# Side-chain swaps in an antibody Fv against a helix-turn-helix regulator

The target was a helix-turn-helix transcriptional regulator from Hyphomicrobiales.

Target sequence: MDIRQVIGANARALRLARGLTQAQVATRLGVDRAHVSALEQGQRNPTAISLAQIAAALEATVSDLVDEQSEHTIATRTTVPSSDSEK

Starting Fv, numbered sequentially along each chain: VH: QVQLVQSGAEVKKPGASVKVSCKGSGYTFTEHFLHWVRQAPGQRLEWIGEILPLINFKKYNQKFKGRVTLTVDISASTAYMELSSLRSEDTAVYYCARSNGTDGGSAFEIWGQGTLVTVSS VL: DVVMTQSPLSLPVTPGEPASISCRSSQSLLYSDGIFALNWYLQKPGQSPQLLIYGGSNRASGVPDRFSGSGSGTDFTLKISRVEAEDVGVYYCMQTFQFPLTFGQGTKVEIK

Co-folded model of the target and the binder:
């Protein structure tokens, strides 16, 4: 499992369960919303310091963000049809 | 219909442990925080901790750290709270509650019926 | 920890009359988006708590409109415009701004 995908999936799960928008998380981190979106998609490679800041914004620890045994991480690794349905 | 159903009352001696279960139904069990709260006789409600089953995320009130363990059995849609090294002060009704995540905070919208734990010699 | 202080602790009421319960926090509960991290619960005799108000002023599903919440940073009020017999019980405020989540002492409302 790519650790960037793990971090992204766990961050998204925490954000949604807390009822936070990507914009609210971006404000806590001092970044724009697109940065949070890319992080959640596994497109960012955060430093150890950045990861600690991301964890704090989600009221979690670095250990929580890198946990590869989460059910969400396992579920998102399962093949899903690539069709995004025309929107 | 969203429900939380807890295990039955327990009588324990000091120094023992208790494990209270909370079975969720009518919602996607893994995607919501489940909280544990207790109420000793005549006292205010006291938050124990929370778990997010999807990622096995846990947060504990520091008052209980080292004595409380929150776990889940996802296949059974059931959460557990285990409290060890019981003392008479732990006599209380223990509740599980599901939070609504829509306000950025933790509004406990659905509550279990409560489990009385009595610790006596 | 954020300390929550309720007043009064006991509130005898006459049916049909208004009632007001205060809750004060040891620090501001205001999010930057204008939402207060404060909830109100009613615990009727022999029952689990039930959510009445969340976010300072939003009524939970199924809660009658005679219940309203308001607040100003550290000072919050729950009002019942016309008390009914079914409204007896203990009312609790709870803050959700900072962990651990903490409750007020409770206000016992009873018919006199």
């Amino acid at each position: 499992m790519d650790i960037r995908q793990v971090i992204g999936a766990n961050a998204r799960a925490l954000r949604l369960a807390r009822g936070l928008t990507q914009a609210q998380v971006a404000t806590r981190l001092g970044v724009d919303r697109a940065h949070v979106s890319a992080l959640e998609q596994g497109q960012r490679n955060p430093t150890a310091i950045s990861l600690a800041q991301i964890a704090a914004a989600l009221e979690a620890t670095v250990s929580d963000l890198v946990d590869e045994q989460s059910e969400h991480t396992i579920a998102t690794r399962t093949t899903v049809p690539s069709s995004d349905s025309e929107k | 219909q969203v429900q939380l159903v807890q295990s039955g009352a327990e009588v324990k001696k000091p120094g023992a442990s208790v494990k209270v279960s909370c079975k969720g139904s009518g919602y996607t069990f893994t995607e919501h925080f489940l909280h544990w709260v207790r109420q000793a006789p005549g006292q205010r409600l006291e938050w124990i901790g929370e778990i997010l089953p999807l990622i096995n995320f846990k947060k504990y009130n520091q008052k209980f750290k080292g004595r409380v363990t929150l776990t889940v059995d996802i296949s059974a849609s059931t959460a557990y709270m285990e409290l060890s090294s019981l003392r008479s002060e732990d006599t209380a009704v223990y509740y599980c509650a599901r939070s609504n995540g829509t306000d950025g905070g933790s509004a406990f919208e659905i509550w279990g019926q409560g489990t009385l734990v009595t610790v006596s010699s | 920890d954020v300390v929550m202080t309720q007043s009064p602790l006991s509130l005898p009421v006459t049916p049909g009359e208004p009632a007001s319960i205060s809750c004060r926090s040891s620090q501001s509960l205001l999010y930057s988006d204008g939402i207060f991290a404060l909830n109100w619960y009613l615990q009727k005799p022999g029952q689990s708590p039930q959510l009445l108000i969340y976010g300072g002023s939003n009524r939970a599903s199924g809660v009658p409109d005679r219940f309203s919440g308001s607040g100003s940073g550290t000072d919050f009020t729950l009002k019942i415009s016309r008390v009914e017999a079914e409204d007896v019980g203990v009312y609790y405020c709870m803050q959700t701004f900072q962990f651990p989540l903490t409750f007020g002492q409770g206000t016992k409302v009873e018919i006199k």

All structures and changes in binding described here were predicted by computer, and none was measured at the bench.

## Heavy-chain loops around target L14 to G19

There was reason to expect that heavy-chain F33Y with G101E made binding far weaker than in the starting design, which remained the incumbent. F33, in CDR-H1, had rested against target A17 and R18, while G101, in CDR-H3, had grazed target L16 to G19. The mutant could not be placed reliably on the target, so crowding by the added hydroxyl or the glutamate was only a possible explanation.

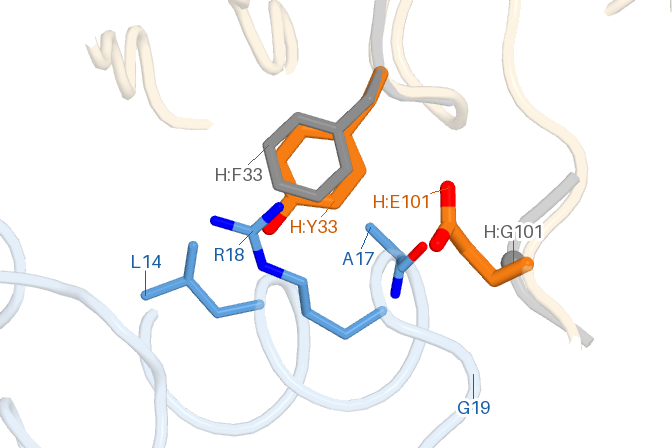
Heavy-chain F33Y and G101E, laid onto the incumbent's pose, with old side chains gray, new ones orange and target L14, A17, R18 and G19 blue. Dashes in these pictures mark polar contacts in a single prediction; some don't hold up in repeat predictions, and the text doesn't count them.

If heavy-chain F33A and G104S were introduced, the predicted verdict for binding was severe impairment. Alanine removed the ring that had covered target A17 and R18, and serine added a side chain where CDR-H3 skimmed target R18 and L20. No dependable complex emerged. Lost packing or lost glycine flexibility could each have been responsible.

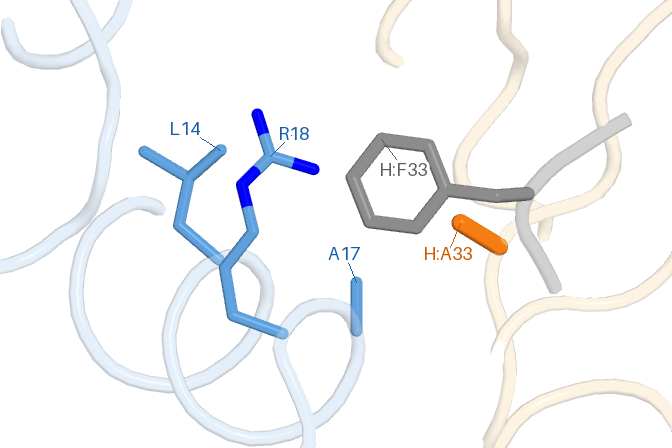
Heavy-chain F33A beside target L14, A17 and R18.

The mutant carrying heavy-chain F57A and light-chain D33E was classified as affinity-enhancing in the predictions and became the incumbent. In CDR-H2, F57 had lain against target L14, A60 and D64, whereas alanine kept only D64. In CDR-L1, D33 had brushed target Q24, and glutamate found no regular partner. The pose shifted: light-chain Y31 gained a hydrogen bond to target R28, and light-chain F99 lost its packing against target E59. Removing a bulky ring may have let the Fv settle differently, although neither swap was tested alone.

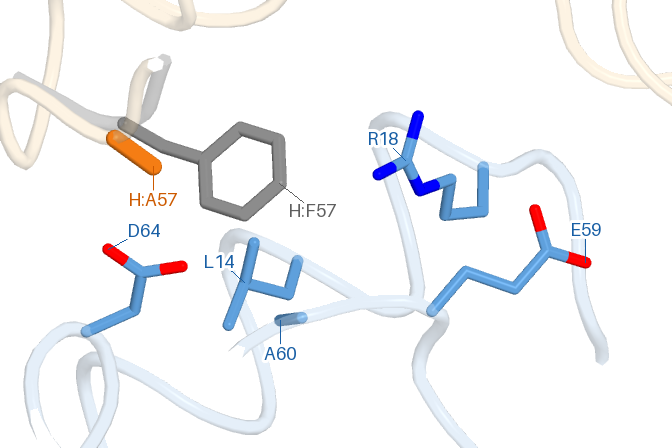
Heavy-chain F57A with target L14, R18, E59, A60 and D64.

Where heavy-chain E31Y and P53T were made, modelled affinity fell steeply. E31, in CDR-H1, had only just reached target A17, and P53, in CDR-H2, had no lasting contact. The mutant's placement was uncertain, and the old contacts did not explain the loss. Since proline restricts the backbone, its removal may have loosened the loop that presented heavy-chain L52 and I55 to the target.

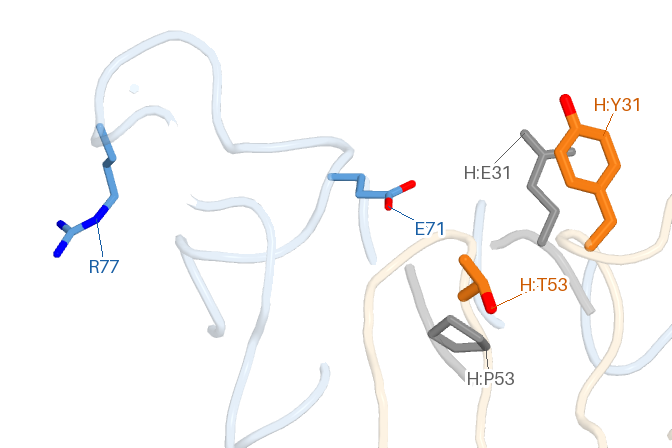
Heavy-chain E31Y and P53T with target E71 and R77.

## CDR-H3 and the neighbouring light-chain loops

There was reason to expect much stronger binding from heavy-chain G101N with light-chain F36T, and both swaps were carried forward. G101 had lightly touched target A17, R18 and G19, whereas asparagine packed against A17. Light-chain position 36, in CDR-L1, made no consistent contact before or after.

Nearby, heavy-chain G104 gained a backbone-to-backbone hydrogen bond with target G19. Light-chain Y31 exchanged its hydrogen bond to target R28 for packing against that residue and a hydrogen bond to target E59. Asparagine may have helped seat CDR-H3 at the end of the target helix, but an indirect contribution from threonine could not be excluded.

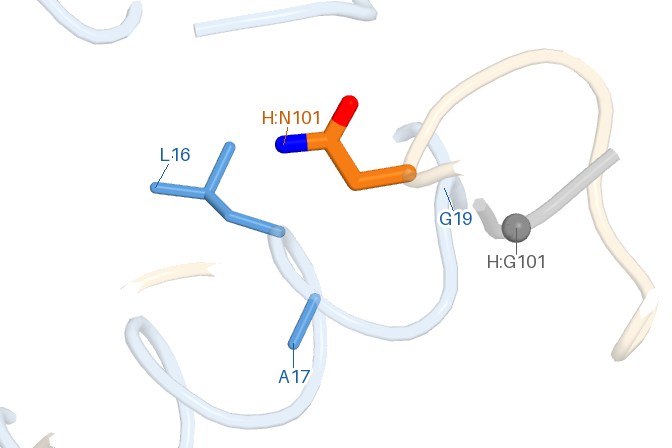
Heavy-chain G101N near target L16, A17 and G19, with the old binder laid onto the new pose.

If heavy-chain G104D and light-chain F99K were introduced, the computed verdict was a large loss of binding. In the incumbent, G104 bonded to the backbone of target G19, and F99, in CDR-L3, again lay against target E59. The mutant had no trustworthy pose. Aspartate may have disturbed a close approach that suited glycine, and lysine offered no evident rescue despite the acidic target residue nearby.

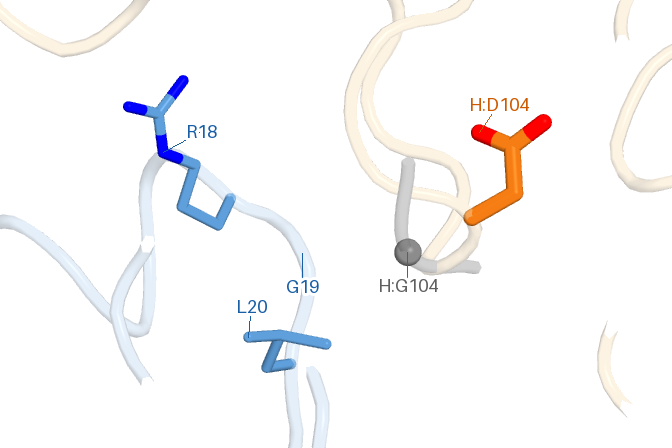
Heavy-chain G104D, laid onto the incumbent's pose, beside target R18, G19 and L20.

## Charged contacts at target R18 and R28

The mutant with heavy-chain T102F and light-chain Y31D was classified as strongly affinity-reducing by prediction. Position 102, in CDR-H3, merely grazed target G19 with either side chain. The visible damage lay in CDR-L1, where aspartate kept neither tyrosine's packing against target R28 nor its hydrogen bond to target E59. Light-chain E33 also lost its packing against target T27 and R28. This suggested that a short acid was a poor substitute for a ring, even beside an arginine.

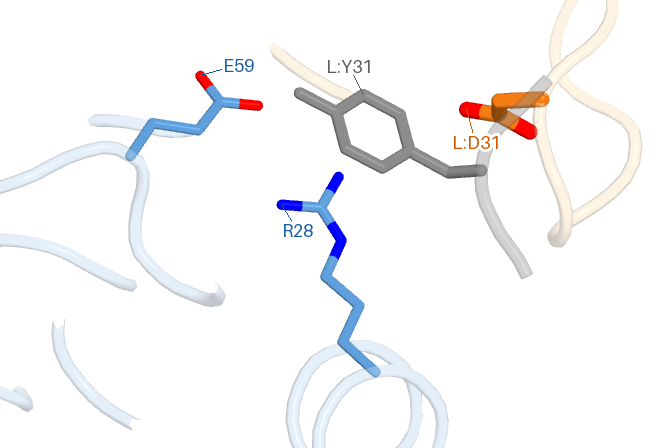
Light-chain Y31D with target R28 and E59.

Where heavy-chain E50R and G104E were made, expected affinity dropped sharply. E50, in CDR-H2, had formed a salt bridge with target R18, so arginine would have set two positive charges together. G104E replaced the glycine bonded to target G19. Either change could have been costly, and the modelled complex was too uncertain to tell them apart.

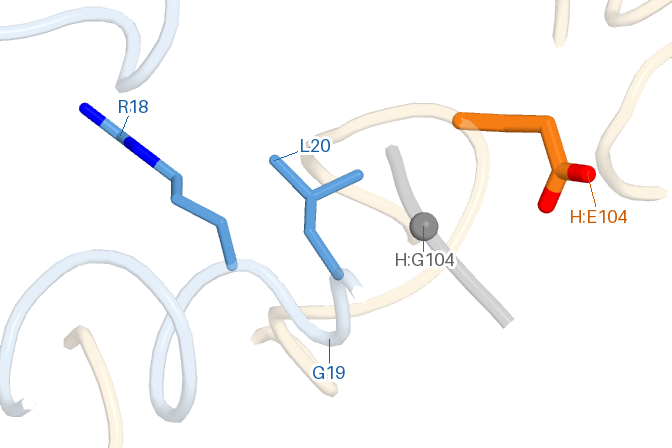
Heavy-chain G104E, laid onto the incumbent's pose, near target R18, G19 and L20.

There was reason to expect that light-chain Y31H with E33D strengthened binding, and this mutant became the incumbent. Histidine kept a ring against target R28 but gave up the hydrogen bond to target E59, which therefore seemed dispensable. Aspartate, the starting residue at position 33, retained everything glutamate had by then: packing against target Q24, T27 and R28, and a salt bridge with R28. The two smaller side chains may have fitted more comfortably together, though no new contact explained the gain.

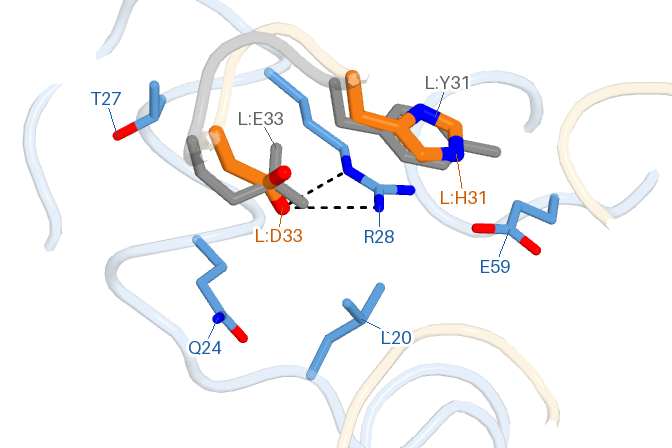
Light-chain Y31H and E33D among target L20, Q24, T27, R28 and E59.

If light-chain S32W and D33E were introduced, the modelled verdict was heavily impaired binding. S32 had brushed target T27 and R28, but tryptophan found no stable contact. Glutamate kept the salt bridge with target R28 while packing only against Q24, and light-chain H31 lost its hold on target R28. Because glutamate had packed well in an earlier incumbent, the bulky tryptophan was a plausible cause, although the pairing left that unproven.

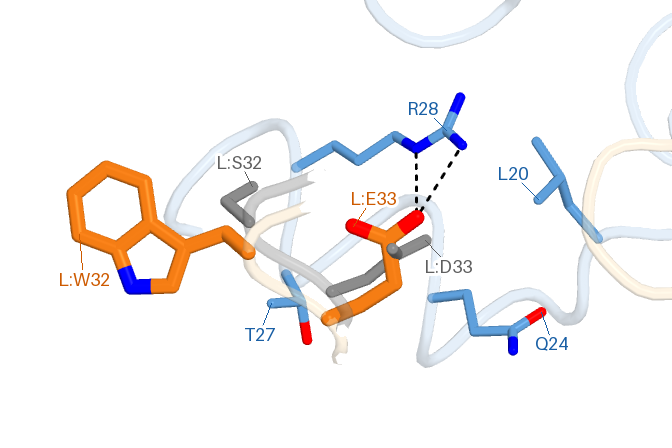
Light-chain S32W and D33E with target L20, Q24, T27 and R28.

## Around target G19, E59 and the N10 helix

The mutant combining heavy-chain G105L and light-chain T96P had a predicted classification of affinity-reducing. G105, in CDR-H3, had skimmed target R18, and leucine made no regular contact. Position 96, in CDR-L3, stayed in faint contact with target E59.

The hydrogen bonds of CDR-H3 rearranged. Heavy-chain G104 switched its backbone partner from target G19 to R18, while heavy-chain D103 bonded to target Q24 and the backbone of G19. The added bonds did not make a better design, perhaps because the loop was strained in its new position.

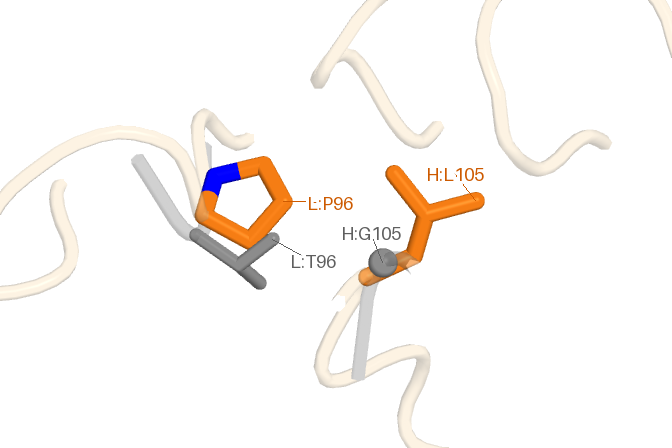
Heavy-chain G105L and light-chain T96P, with no target residue near enough to be drawn.

Where heavy-chain I55N and light-chain F99Y were made, computed affinity slipped a long way. I55, in CDR-H2, had packed against target N10 and L14, whereas asparagine only brushed these and their surroundings. Tyrosine traded phenylalanine's packing against target E59 for a hydrogen bond to target R18, and heavy-chain K59 gained packing against target A60. These gains apparently failed to repay the loss of two nonpolar side chains.

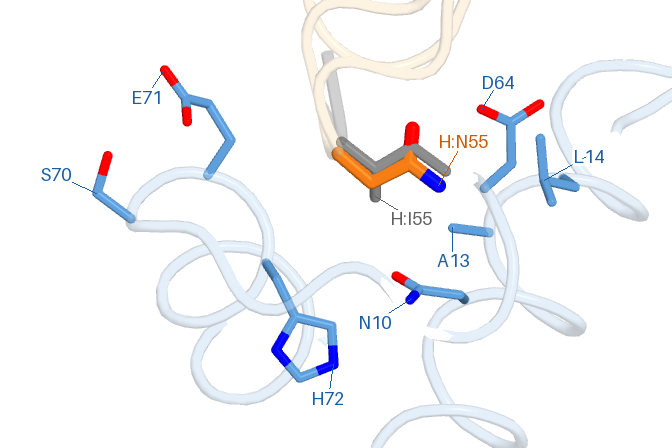
Heavy-chain I55N with target residues including N10, A13, L14 and H72.

There was reason to expect far weaker binding from heavy-chain E50Y with I55M. Tyrosine removed the charge that had paired with target R18. Methionine stayed hydrophobic, but replaced the compact, branched side chain at target N10 and L14 with a longer, more flexible one. No reliable pose was obtained. Loss of the salt bridge would fit both this result and that of E50R, though each came with a second swap.

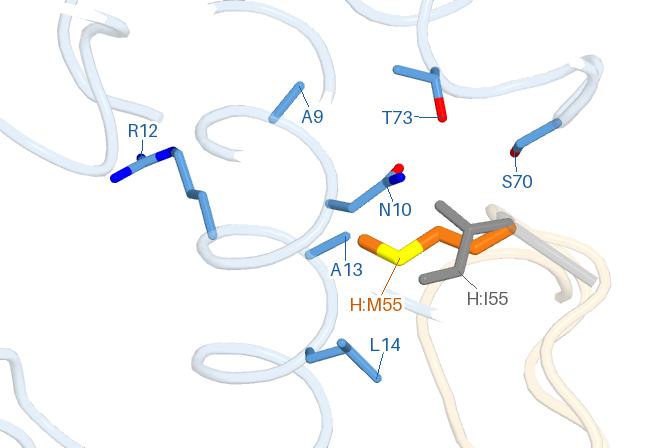
Heavy-chain I55M, laid onto the incumbent's pose, with target residues including N10, A13, L14 and S70.

If heavy-chain E31W and light-chain F99R were introduced, the predicted verdict was a major impairment of binding. Tryptophan went beyond glutamate's slight contact with target A17 to pack against target A13, L16 and P81, but heavy-chain L52 lost its packing against target L14. Arginine replaced the ring at target E59 with a salt bridge, yet also came close to the positive target R18. Repulsion from one neighbour may thus have offset attraction to the other.

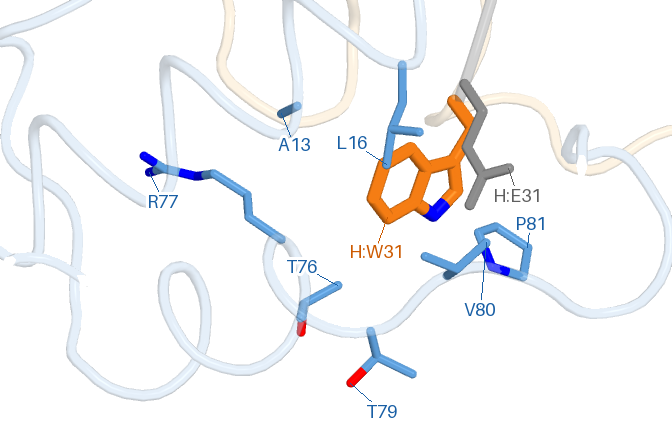
Heavy-chain E31W with target residues including A13, L16 and P81.

## The rim near target T27 and T61

The mutant with heavy-chain K59F and light-chain S32R was classified as markedly affinity-reducing in the calculations. In CDR-H2, lysine had grazed target A60 and T61, and phenylalanine packed against T61. In CDR-L1, arginine replaced serine's faint contacts with a hydrogen bond to the backbone of target R28. Heavy-chain I55 also gained packing against target A13. These contacts did not account for the loss, although an added positive charge near target R28 may have been unfavorable.

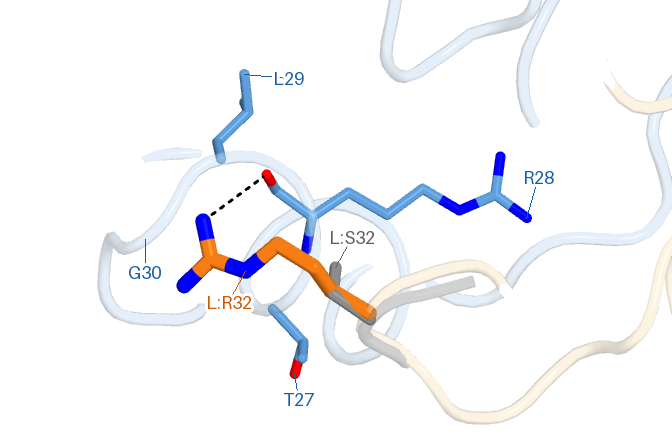
Light-chain S32R beside target T27, R28, L29 and G30.

Where heavy-chain D103M and light-chain S32E were made, predicted affinity was roughly preserved, and the incumbent stayed. In CDR-H3, aspartate had skimmed target G19, and methionine skimmed both R18 and G19. Glutamate, like serine, only brushed target T27 and R28. New packing of heavy-chain F33 against target L14, and of heavy-chain I55 against target S70 and H72, brought no clear benefit. Light-chain position 32 appeared to tolerate an acid, unless the two swaps had opposing effects.

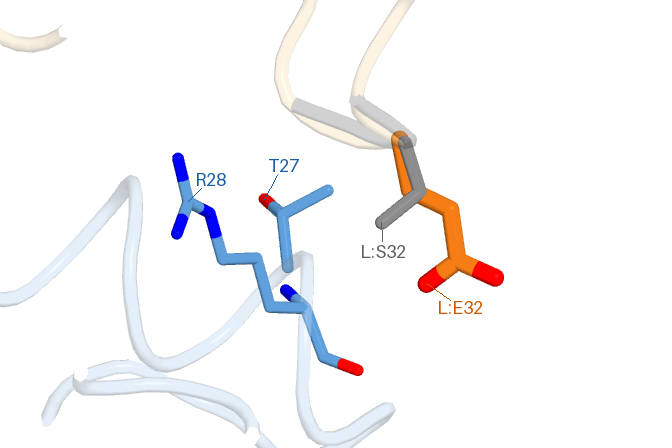
Light-chain S32E beside target T27 and R28.

## The whole interface

The best design was the mutant made by light-chain Y31H and E33D. It differed from the start by heavy-chain F57A and G101N and light-chain Y31H and F36T, since light-chain position 33 had returned to aspartate. It was predicted to bind far better than the start, and its interface was modelled with confidence.

Final sequence: VH: QVQLVQSGAEVKKPGASVKVSCKGSGYTFTEHFLHWVRQAPGQRLEWIGEILPLINAKKYNQKFKGRVTLTVDISASTAYMELSSLRSEDTAVYYCARSNNTDGGSAFEIWGQGTLVTVSS VL: DVVMTQSPLSLPVTPGEPASISCRSSQSLLHSDGITALNWYLQKPGQSPQLLIYGGSNRASGVPDRFSGSGSGTDFTLKISRVEAEDVGVYYCMQTFQFPLTFGQGTKVEIK

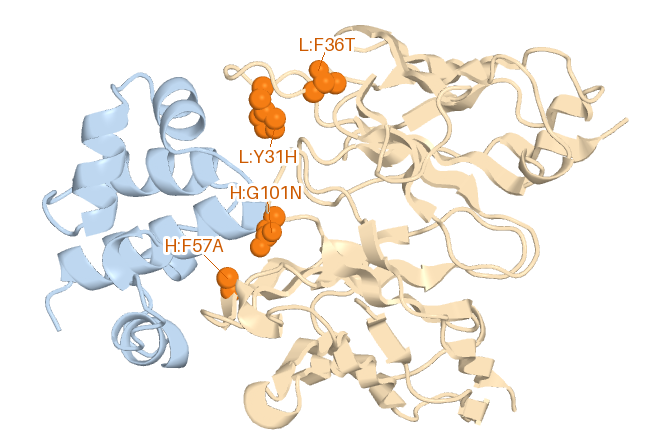
The whole final complex, with the target pale blue, the binder pale orange and side chains that differ from the start as orange spheres.

Along the target helix from N10 to R18, the predictions favored hydrophobic packing beside one acid. Heavy-chain F33 covered target A17 and R18, heavy-chain L52 and I55 met target L14, and heavy-chain E50 paired with target R18. Heavy-chain L54 added packing against target H72. The favored heavy chain also had a small alanine at 57 against target D64, an asparagine at 101 against target A17, and a glycine at 104 bonded to the backbone of target G19.

On the light chain, the predictions favored a ring at position 31 and an acid at 33 around target R28, best as histidine with aspartate, together with phenylalanine at 99 against target E59.

They disfavored mutants that put positive charge near target R18 or R28, replaced heavy-chain G104 or G105, placed tryptophan at light-chain 32, or changed heavy-chain F33, E50 or I55 or light-chain F99. Because swaps always came in pairs, each preference remained an inference. Across the series, extra contacts alone were a poor guide, and several mutants that gained them were predicted to bind worse.